# Stepwise mutation of a minibinder against a bacterial GNAT family N-acetyltransferase

Target, a bacterial GNAT family N-acetyltransferase: MGQTSTAIVVRDYRPTDVDALMALFRTAVLQVARRDYTEAQVRAWAGRMDRERWIKRLAARPTFVAEVGGEVAGFSDLEPDGHIDMLFVHADHQGRGVASALFDHILARARAAGLGRLYTEASLTARPFFERHGFTVIAAQDVPVADEVLRNFRMERVL

Starting binder: SEEARERNRLLRRYYREFLRLREAPGGEESEEFQEFRQFFEDWMEENYGEYARRHFLRNYMDDGF

Modelled complex:
């Protein structure tokens, strides 16, 4: 089928991506995460859009961008110790394998670097994805975000 | 639980104070802000754990990415 050849291209983050990634993050949180969090929680999570802080954060570690048909569709990262800090897929590109393509790229980079494990703090929304990719829950935790508290899950995968 | 509700009420109060002090004269450079920030960071780690403290720093402070 021609649809299985959908062009998901994973590449390195470029500074010119910042505004697209900030917008993507906002829509993923407000529209997709809203299925698992309250309106107040997602607004607290998404409401902070300090561009300078985003630039510093995206540049501070290897950050990867997924494109579908030339459009920015998702992003993720891999810190040197095996930490995945963020994994987000644009609300309009859900269910198309974007998160899996990002993770396959991260896993390849982790193996090439000789890492012994990957770990993350998965949202309620992202937890099923990480479980399907071999992560196990170590602990649930409550995390302040502004004046709200959002539950997430410490998860890891031994490589 | 009642303990978790009280903790969350304190979080809201302390976050409001954090914002107030940051917007006050002197801002983040004031001694009052720096002292409160240290208290709030310590309180947050004690009540929500190390990840929560680091997450707060990453999202709300210049040196906590």
């Amino acid at each position: 089928m021609g649809q299985t050849s959908t062009a998901i291209v994973v590449r390195d983050y470029r500074p010119t991506d910042v505004d697209a990634l900030m917008a993507l993050f906002r829509t993923a949180v407000l529209q997709v995460a809203r299925r698992d969090y309250t309106e107040a929680q997602v607004r607290a999570w998404a409401g902070r859009m300090d561009r300078e802080r985003w630039i510093k954060r995206l540049a501070a570690r290897p950050t990867f961008v997924a494109e579908v048909g030339g459009e920015v569709a998702g992003f993720s990262d891999l810190e040197p110790d095996g930490h995945i800090d963020m994994l987000f897929v644009h609300a309009d590109h859900q269910g198309r394998g974007v998160a899996s393509a990002l993770f396959d790229h991260i896993l390849a980079r982790a193996r090439a670097a000789g890492l012994g494990r990957l770990y993350t703090e998965a949202s309620l929304t992202a937890r099923p994805f990480f479980e399907r990719h071999g992560f196990t829950v170590i602990a649930a935790q409550d995390v302040p975000v502004a004046d709200e508290v959002l539950r997430n899950f410490r998860m890891e995968r031994v490589l | 639980s009642e303990e978790a509700r009280e903790r969350n009420r304190l979080l809201r109060r302390y976050y409001r104070e954090f914002l107030r002090l940051r917007e006050a004269p002197g801002g983040e450079e004031s001694e009052e802000f720096q002292e409160f920030r240290q208290f709030f960071e310590d309180w947050m780690e004690e009540n929500y754990g190390e990840y929560a403290r680091r997450h707060f720093l990453r999202n709300y402070m210049d040196d906590g990415f």

All structures here were computer models, and the effects on binding were predicted from them rather than measured.

Step 1. The starting binder, as the first parent, received R7Q+R58L. R7 had formed a salt bridge with the target's D142. R58 had formed one with the target's D85, lain against R57 and hydrogen-bonded to R53 through its backbone. Predicted affinity was far lower, and the parent stayed. The variant had no reliable placement on the target. Removing both charge pairs may have been responsible, but their effects could not be separated.

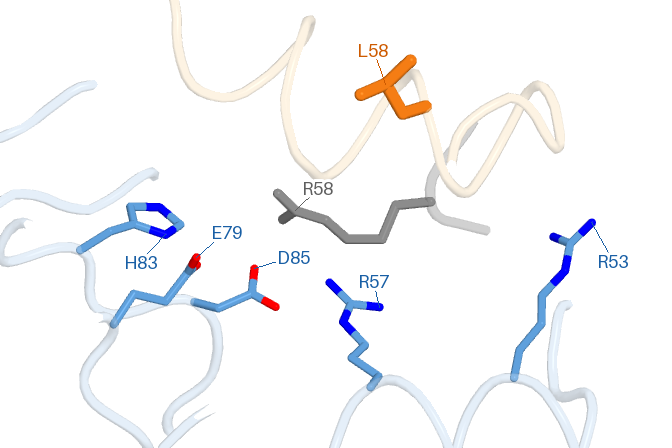
R58L is shown with the old side chain in gray, the new one in orange, and target residues R53, R57, E79, H83 and D85 in blue. Throughout, dashed lines are the polar contacts of just the one model drawn; the description keeps to bonds found in a majority of the models.

Step 2. R7E+Y15W changed the arginine paired with the target's D142 and a tyrosine that rested on the target's A146 and D147. The pair was predicted to impair binding severely and was dropped. No dependable binding mode emerged. Glutamate could have repelled D142, or tryptophan could have been too bulky for the target's loop.

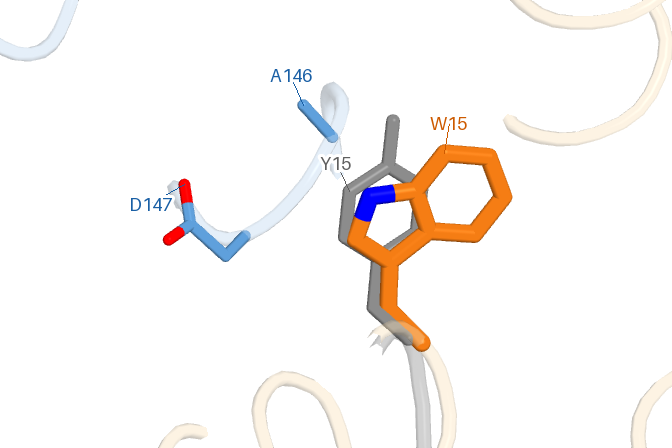
Y15W is overlaid on the parent's pose beside target residues A146 and D147.

Step 3. In R12Q+Y48R, the original R12 had leaned on the target's D147, while Y48 had covered its D142, P144 and V149. This variant was predicted to bind much worse and was discarded. Its position on the target was uncertain. A flexible, charged arginine was plausibly a poor substitute for a ring lying over proline and valine, though R12Q may also have contributed.

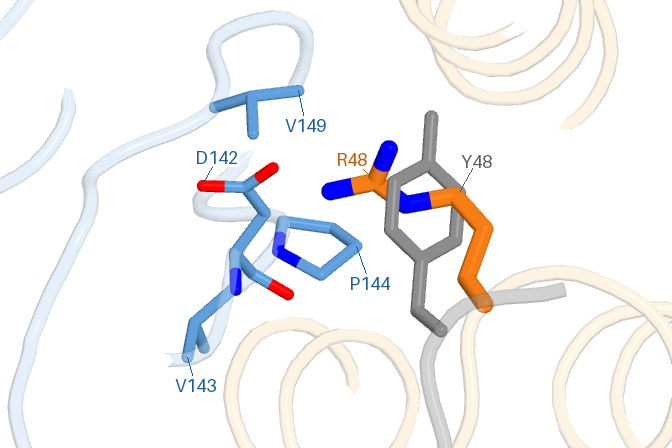
Y48R is overlaid on the parent's pose near target residues D142, V143, P144 and V149.

Step 4. H55Y+D62G replaced a helix 3 histidine touching the target's V143 and a loop aspartate salt-bridged to its R53. Predicted affinity increased, making this the new parent. Y55 reached both V143 and V145, and the G62 backbone hydrogen-bonded to the target's K56. The binder's R58 gained a salt bridge to the target's E79, while R7 lost its bridge to D142. Broader ring packing or a more flexible tail could each have helped.

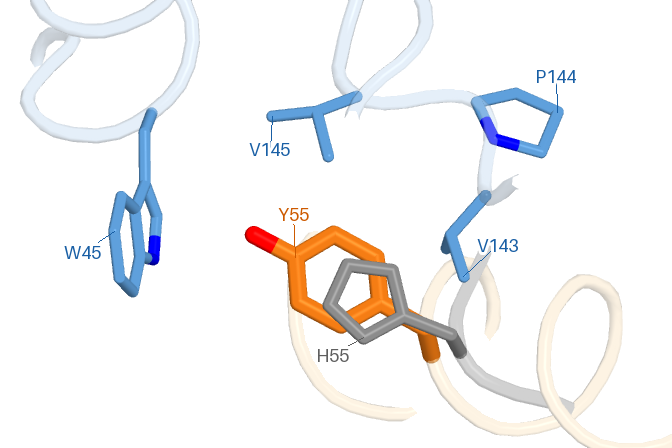
H55Y is shown among target residues W45, V143, P144 and V145.

Step 5. F40Y added a hydroxyl to a helix 2 residue that had no consistent contact with the target. It was predicted to improve binding and was carried forward. Y40 only grazed the target's A146, but the binder's N59 gained packing and a hydrogen bond with the target's R48. The benefit may have been indirect, since so light a touch explained little.

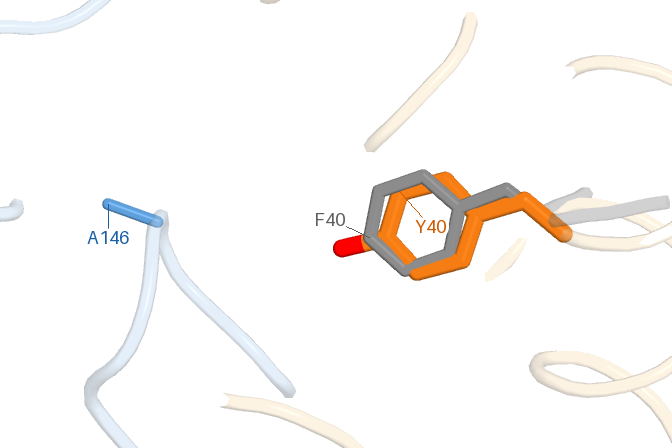
F40Y is shown beside target residue A146.

Step 6. Y51Q removed a helix 3 ring that had lain across the target's strand residues E121, Q141 and V143. Predicted affinity decreased, so tyrosine was retained. Glutamine still met E121 and Q141 but no longer reached V143, suggesting that the ring's nonpolar contact with the valine mattered.

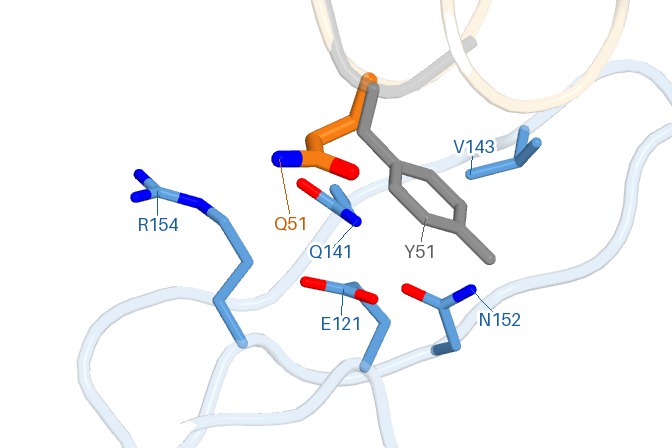
Y51Q is shown with target residues E121, Q141, V143, N152 and R154.

Step 7. Y15M+Y51N replaced two tyrosines, one against the target's A146 and D147, the other against its E121, Q141 and V143. The variant was predicted to bind far worse and was set aside. The model could not place it with confidence. Asparagine, shorter than glutamine, probably also fell short of V143, and losing the ring at 15 may have compounded the damage.

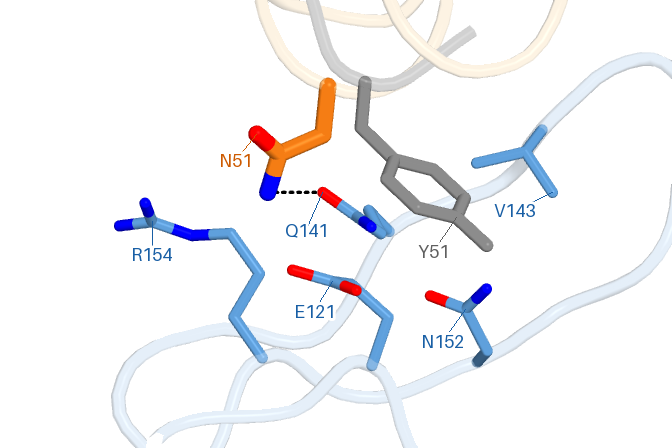
Y51N is shown with target residues E121, Q141, V143, N152 and R154.

Step 8. L11I+R12M altered neighbors on helix 1. L11 had contacted the target's P144 and D147, and R12 had contacted D147. Predicted affinity fell sharply, leaving the parent in place. No trustworthy pose was found. Isoleucine branches closer to the backbone and may have fitted poorly, while methionine removed a positive charge beside an acidic residue.

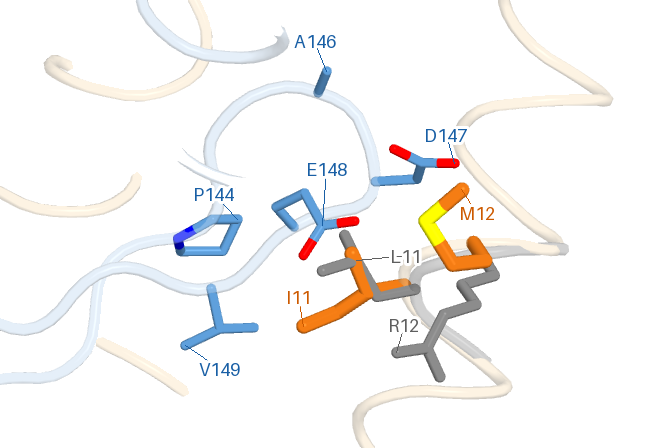
L11I+R12M is overlaid on the parent's pose along target residues P144, A146, D147, E148 and V149.

Step 9. Y55H restored the original histidine where tyrosine had spanned the target's V143 and V145. Predicted affinity was essentially unchanged, and the parent kept Y55. Histidine touched only V143, so the V145 contact appeared dispensable. This hinted that D62G had supplied much of the gain in step 4, although it was never tested alone.

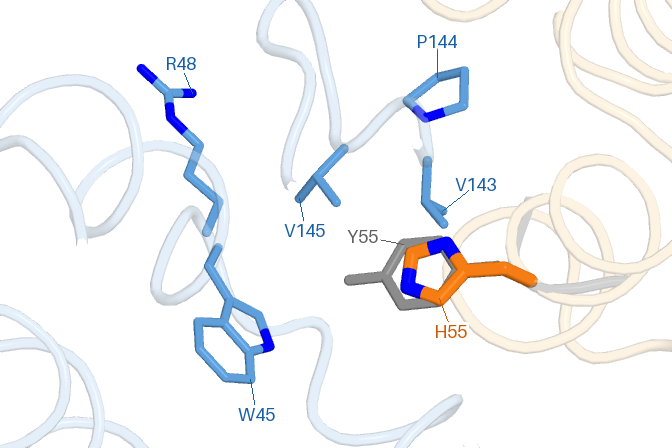
Y55H is shown among target residues W45, R48, V143, P144 and V145.

Step 10. R12M+Y51L changed the arginine against the target's D147 and the tyrosine over its E121, Q141 and V143. The combination was predicted to impair binding greatly and was not kept. Its binding geometry remained unresolved. Leucine's hydrophobicity may not have replaced a broad ring, but R12M, shared with step 8, was an equally plausible cause.

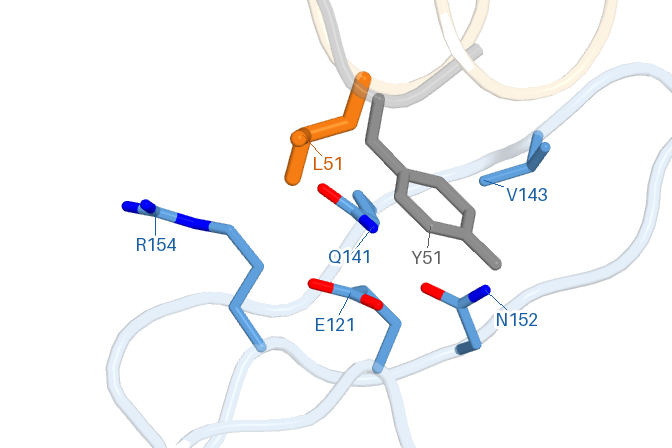
Y51L is shown with target residues E121, Q141, V143, N152 and R154.

Step 11. Y60V+M61Y came next. Y60 had packed against the target's R48 and A146 and hydrogen-bonded to the A146 backbone, whereas M61 had only brushed the target's R53. Predicted affinity was much lower, and the parent stood. V60 made no persistent contact, and the binder's N59 lost its hold on R48, although the Y61 backbone hydrogen-bonded to R53. Valine probably lacked the reach and hydrogen-bonding group needed to link two target loops.

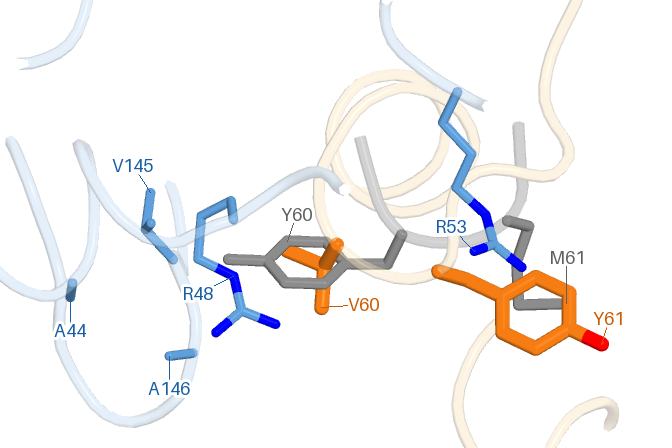
Y60V+M61Y is shown with target residues A44, R48, R53, V145 and A146.

Step 12. Y55R+N59F replaced the ring on the target's V143 and V145 and an asparagine hydrogen-bonded to its R48 and R57. The variant was predicted to bind worse and was dropped. R55 touched only V145, and F59 simply lay against R57. Losing either the V143 packing or the amide's hydrogen bonds could have accounted for the decline.

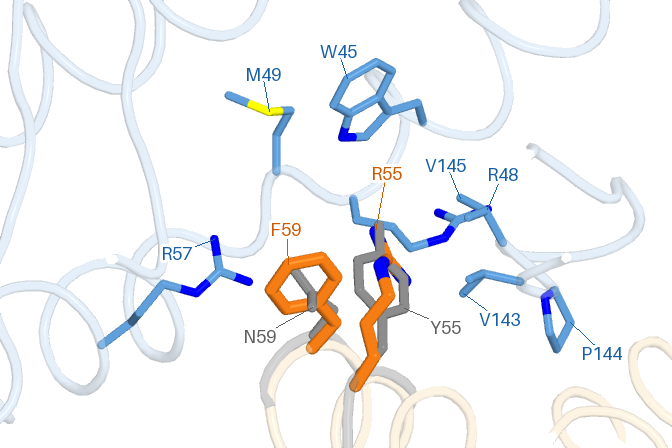
Y55R+N59F is shown with target residues W45, R48, R57, V143 and V145.

Step 13. Before Y15F+N59I, Y15 had rested on the target's A146 and D147, and N59 had hydrogen-bonded to its R48 and R57. Predicted affinity decreased, so neither mutation was kept. F15 retained only A146, I59 packed against the target's R48 and M49 without hydrogen bonds, and the binder's F65 left the target's A60. Both mutations removed polar groups, which these charged surroundings may have favored.

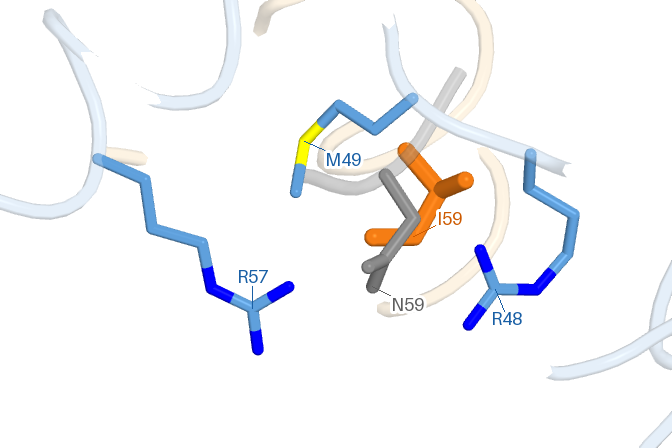
N59I is shown beside target residues R48, M49 and R57.

Step 14. Y55R was tried alone, again replacing the ring over the target's V143 and V145. It was predicted to impair binding and was discarded. Arginine kept only V145, while the binder's R58 and N59 lost their contacts with the target's E79 and R48, respectively. Histidine and tyrosine had both reached V143, so that contact may have mattered. A positive charge near R48 may also have been unfavorable.

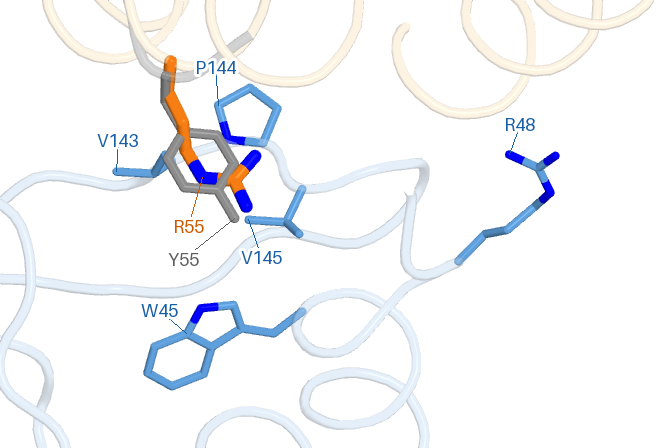
Y55R is shown among target residues W45, R48, V143, P144 and V145.

Step 15. L11K put a charge where leucine had packed against the target's P144 and D147. Predicted affinity was lower, and leucine stayed. Lysine touched the target's P144 and V149 and hydrogen-bonded to the D147 backbone. That bond may not have repaid the cost of drawing a charged group out of water into a largely nonpolar patch.

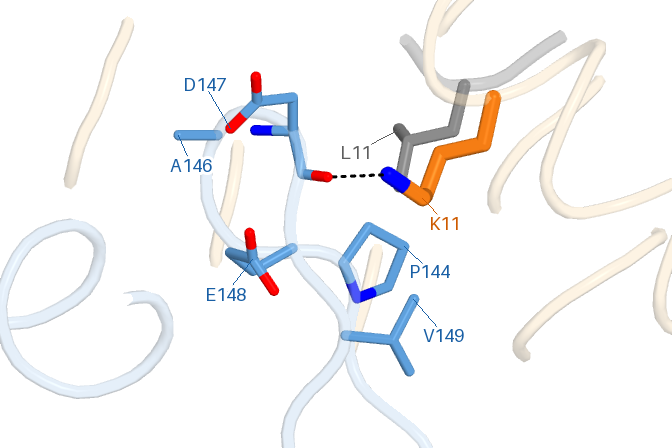
L11K is shown along target residues P144, A146, D147, E148 and V149.

Step 16. N8L+M44L changed two residues that had made only glancing contact, N8 with the target's V149 and M44 with its P144. The variant was predicted to bind better and became the parent. L44 sat against P144, L8 lightly touched D147 and V149, and the binder's R12 gained a hydrogen bond to the D147 backbone. Closer nonpolar packing was a likely reason, though neither leucine was tested separately.

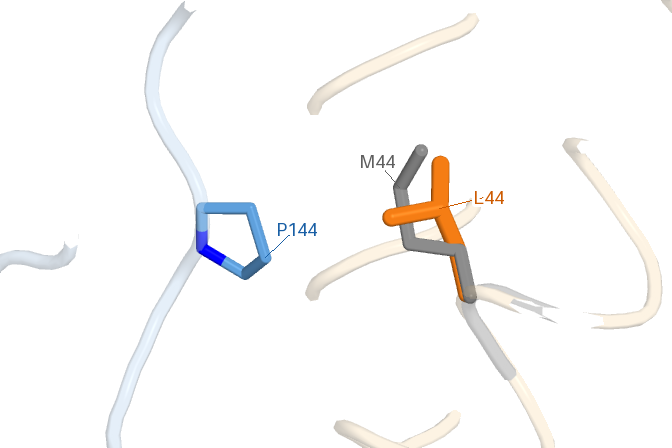
M44L is shown beside target residue P144.

Step 17. E35R reversed the charge of a helix 2 residue with no lasting target contact. Predicted affinity stayed about the same, and the mutation was not adopted. R35 also remained clear of the target, which probably explained the indifference. The binder's Y60 lost its packing against the target's A146 without an evident cost.

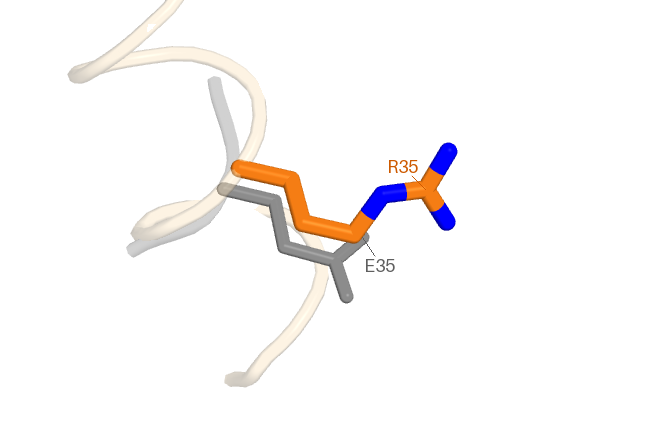
E35R is shown with no target residue close enough to draw.

The best design was the parent from step 16, carrying N8L+F40Y+M44L+H55Y+D62G. Its modelled interface was confident, and its predicted affinity was far higher than the starting binder's.

Final binder: SEEARERLRLLRRYYREFLRLREAPGGEESEEFQEFRQFYEDWLEENYGEYARRYFLRNYMGDGF

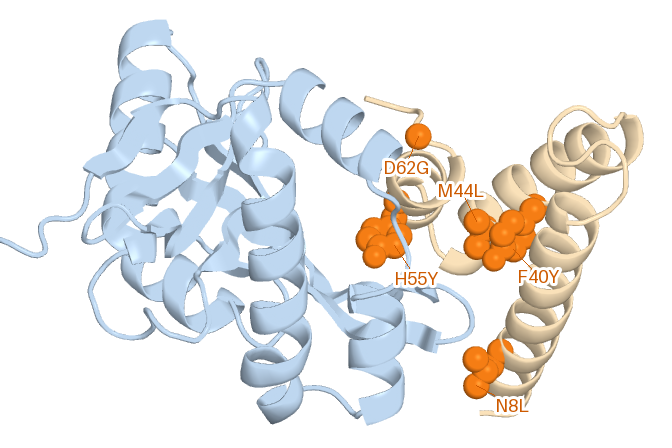
The final complex is shown with the target in pale blue, the binder in pale orange and the mutated side chains as orange spheres.

Overall, the predictions favored nonpolar and aromatic coverage of the target's Q141 to V149 stretch. The binder's L11, L44, Y48 and A52 surrounded the target's P144, while tyrosine at 51 and either tyrosine or histidine at 55 covered V143. The binder's R12 and Y15 met the target's D147, and Y60 linked R48 to the A146 backbone.

Polar side chains suited the neighboring charged surface. The binder's N59 hydrogen-bonded to the target's R48 and R57, R58 paired with E79 and D85, R54 with E121, and E28 with R53. Glycine at binder position 62 bonded to the target's K56 through its backbone.

The clearest changes to avoid were lysine at 11, glutamine at 51 and arginine at 55, each predicted to impair binding by itself. The predictions also favored keeping R12, Y15, Y48, R58, N59 and Y60, although that evidence came only from paired mutations.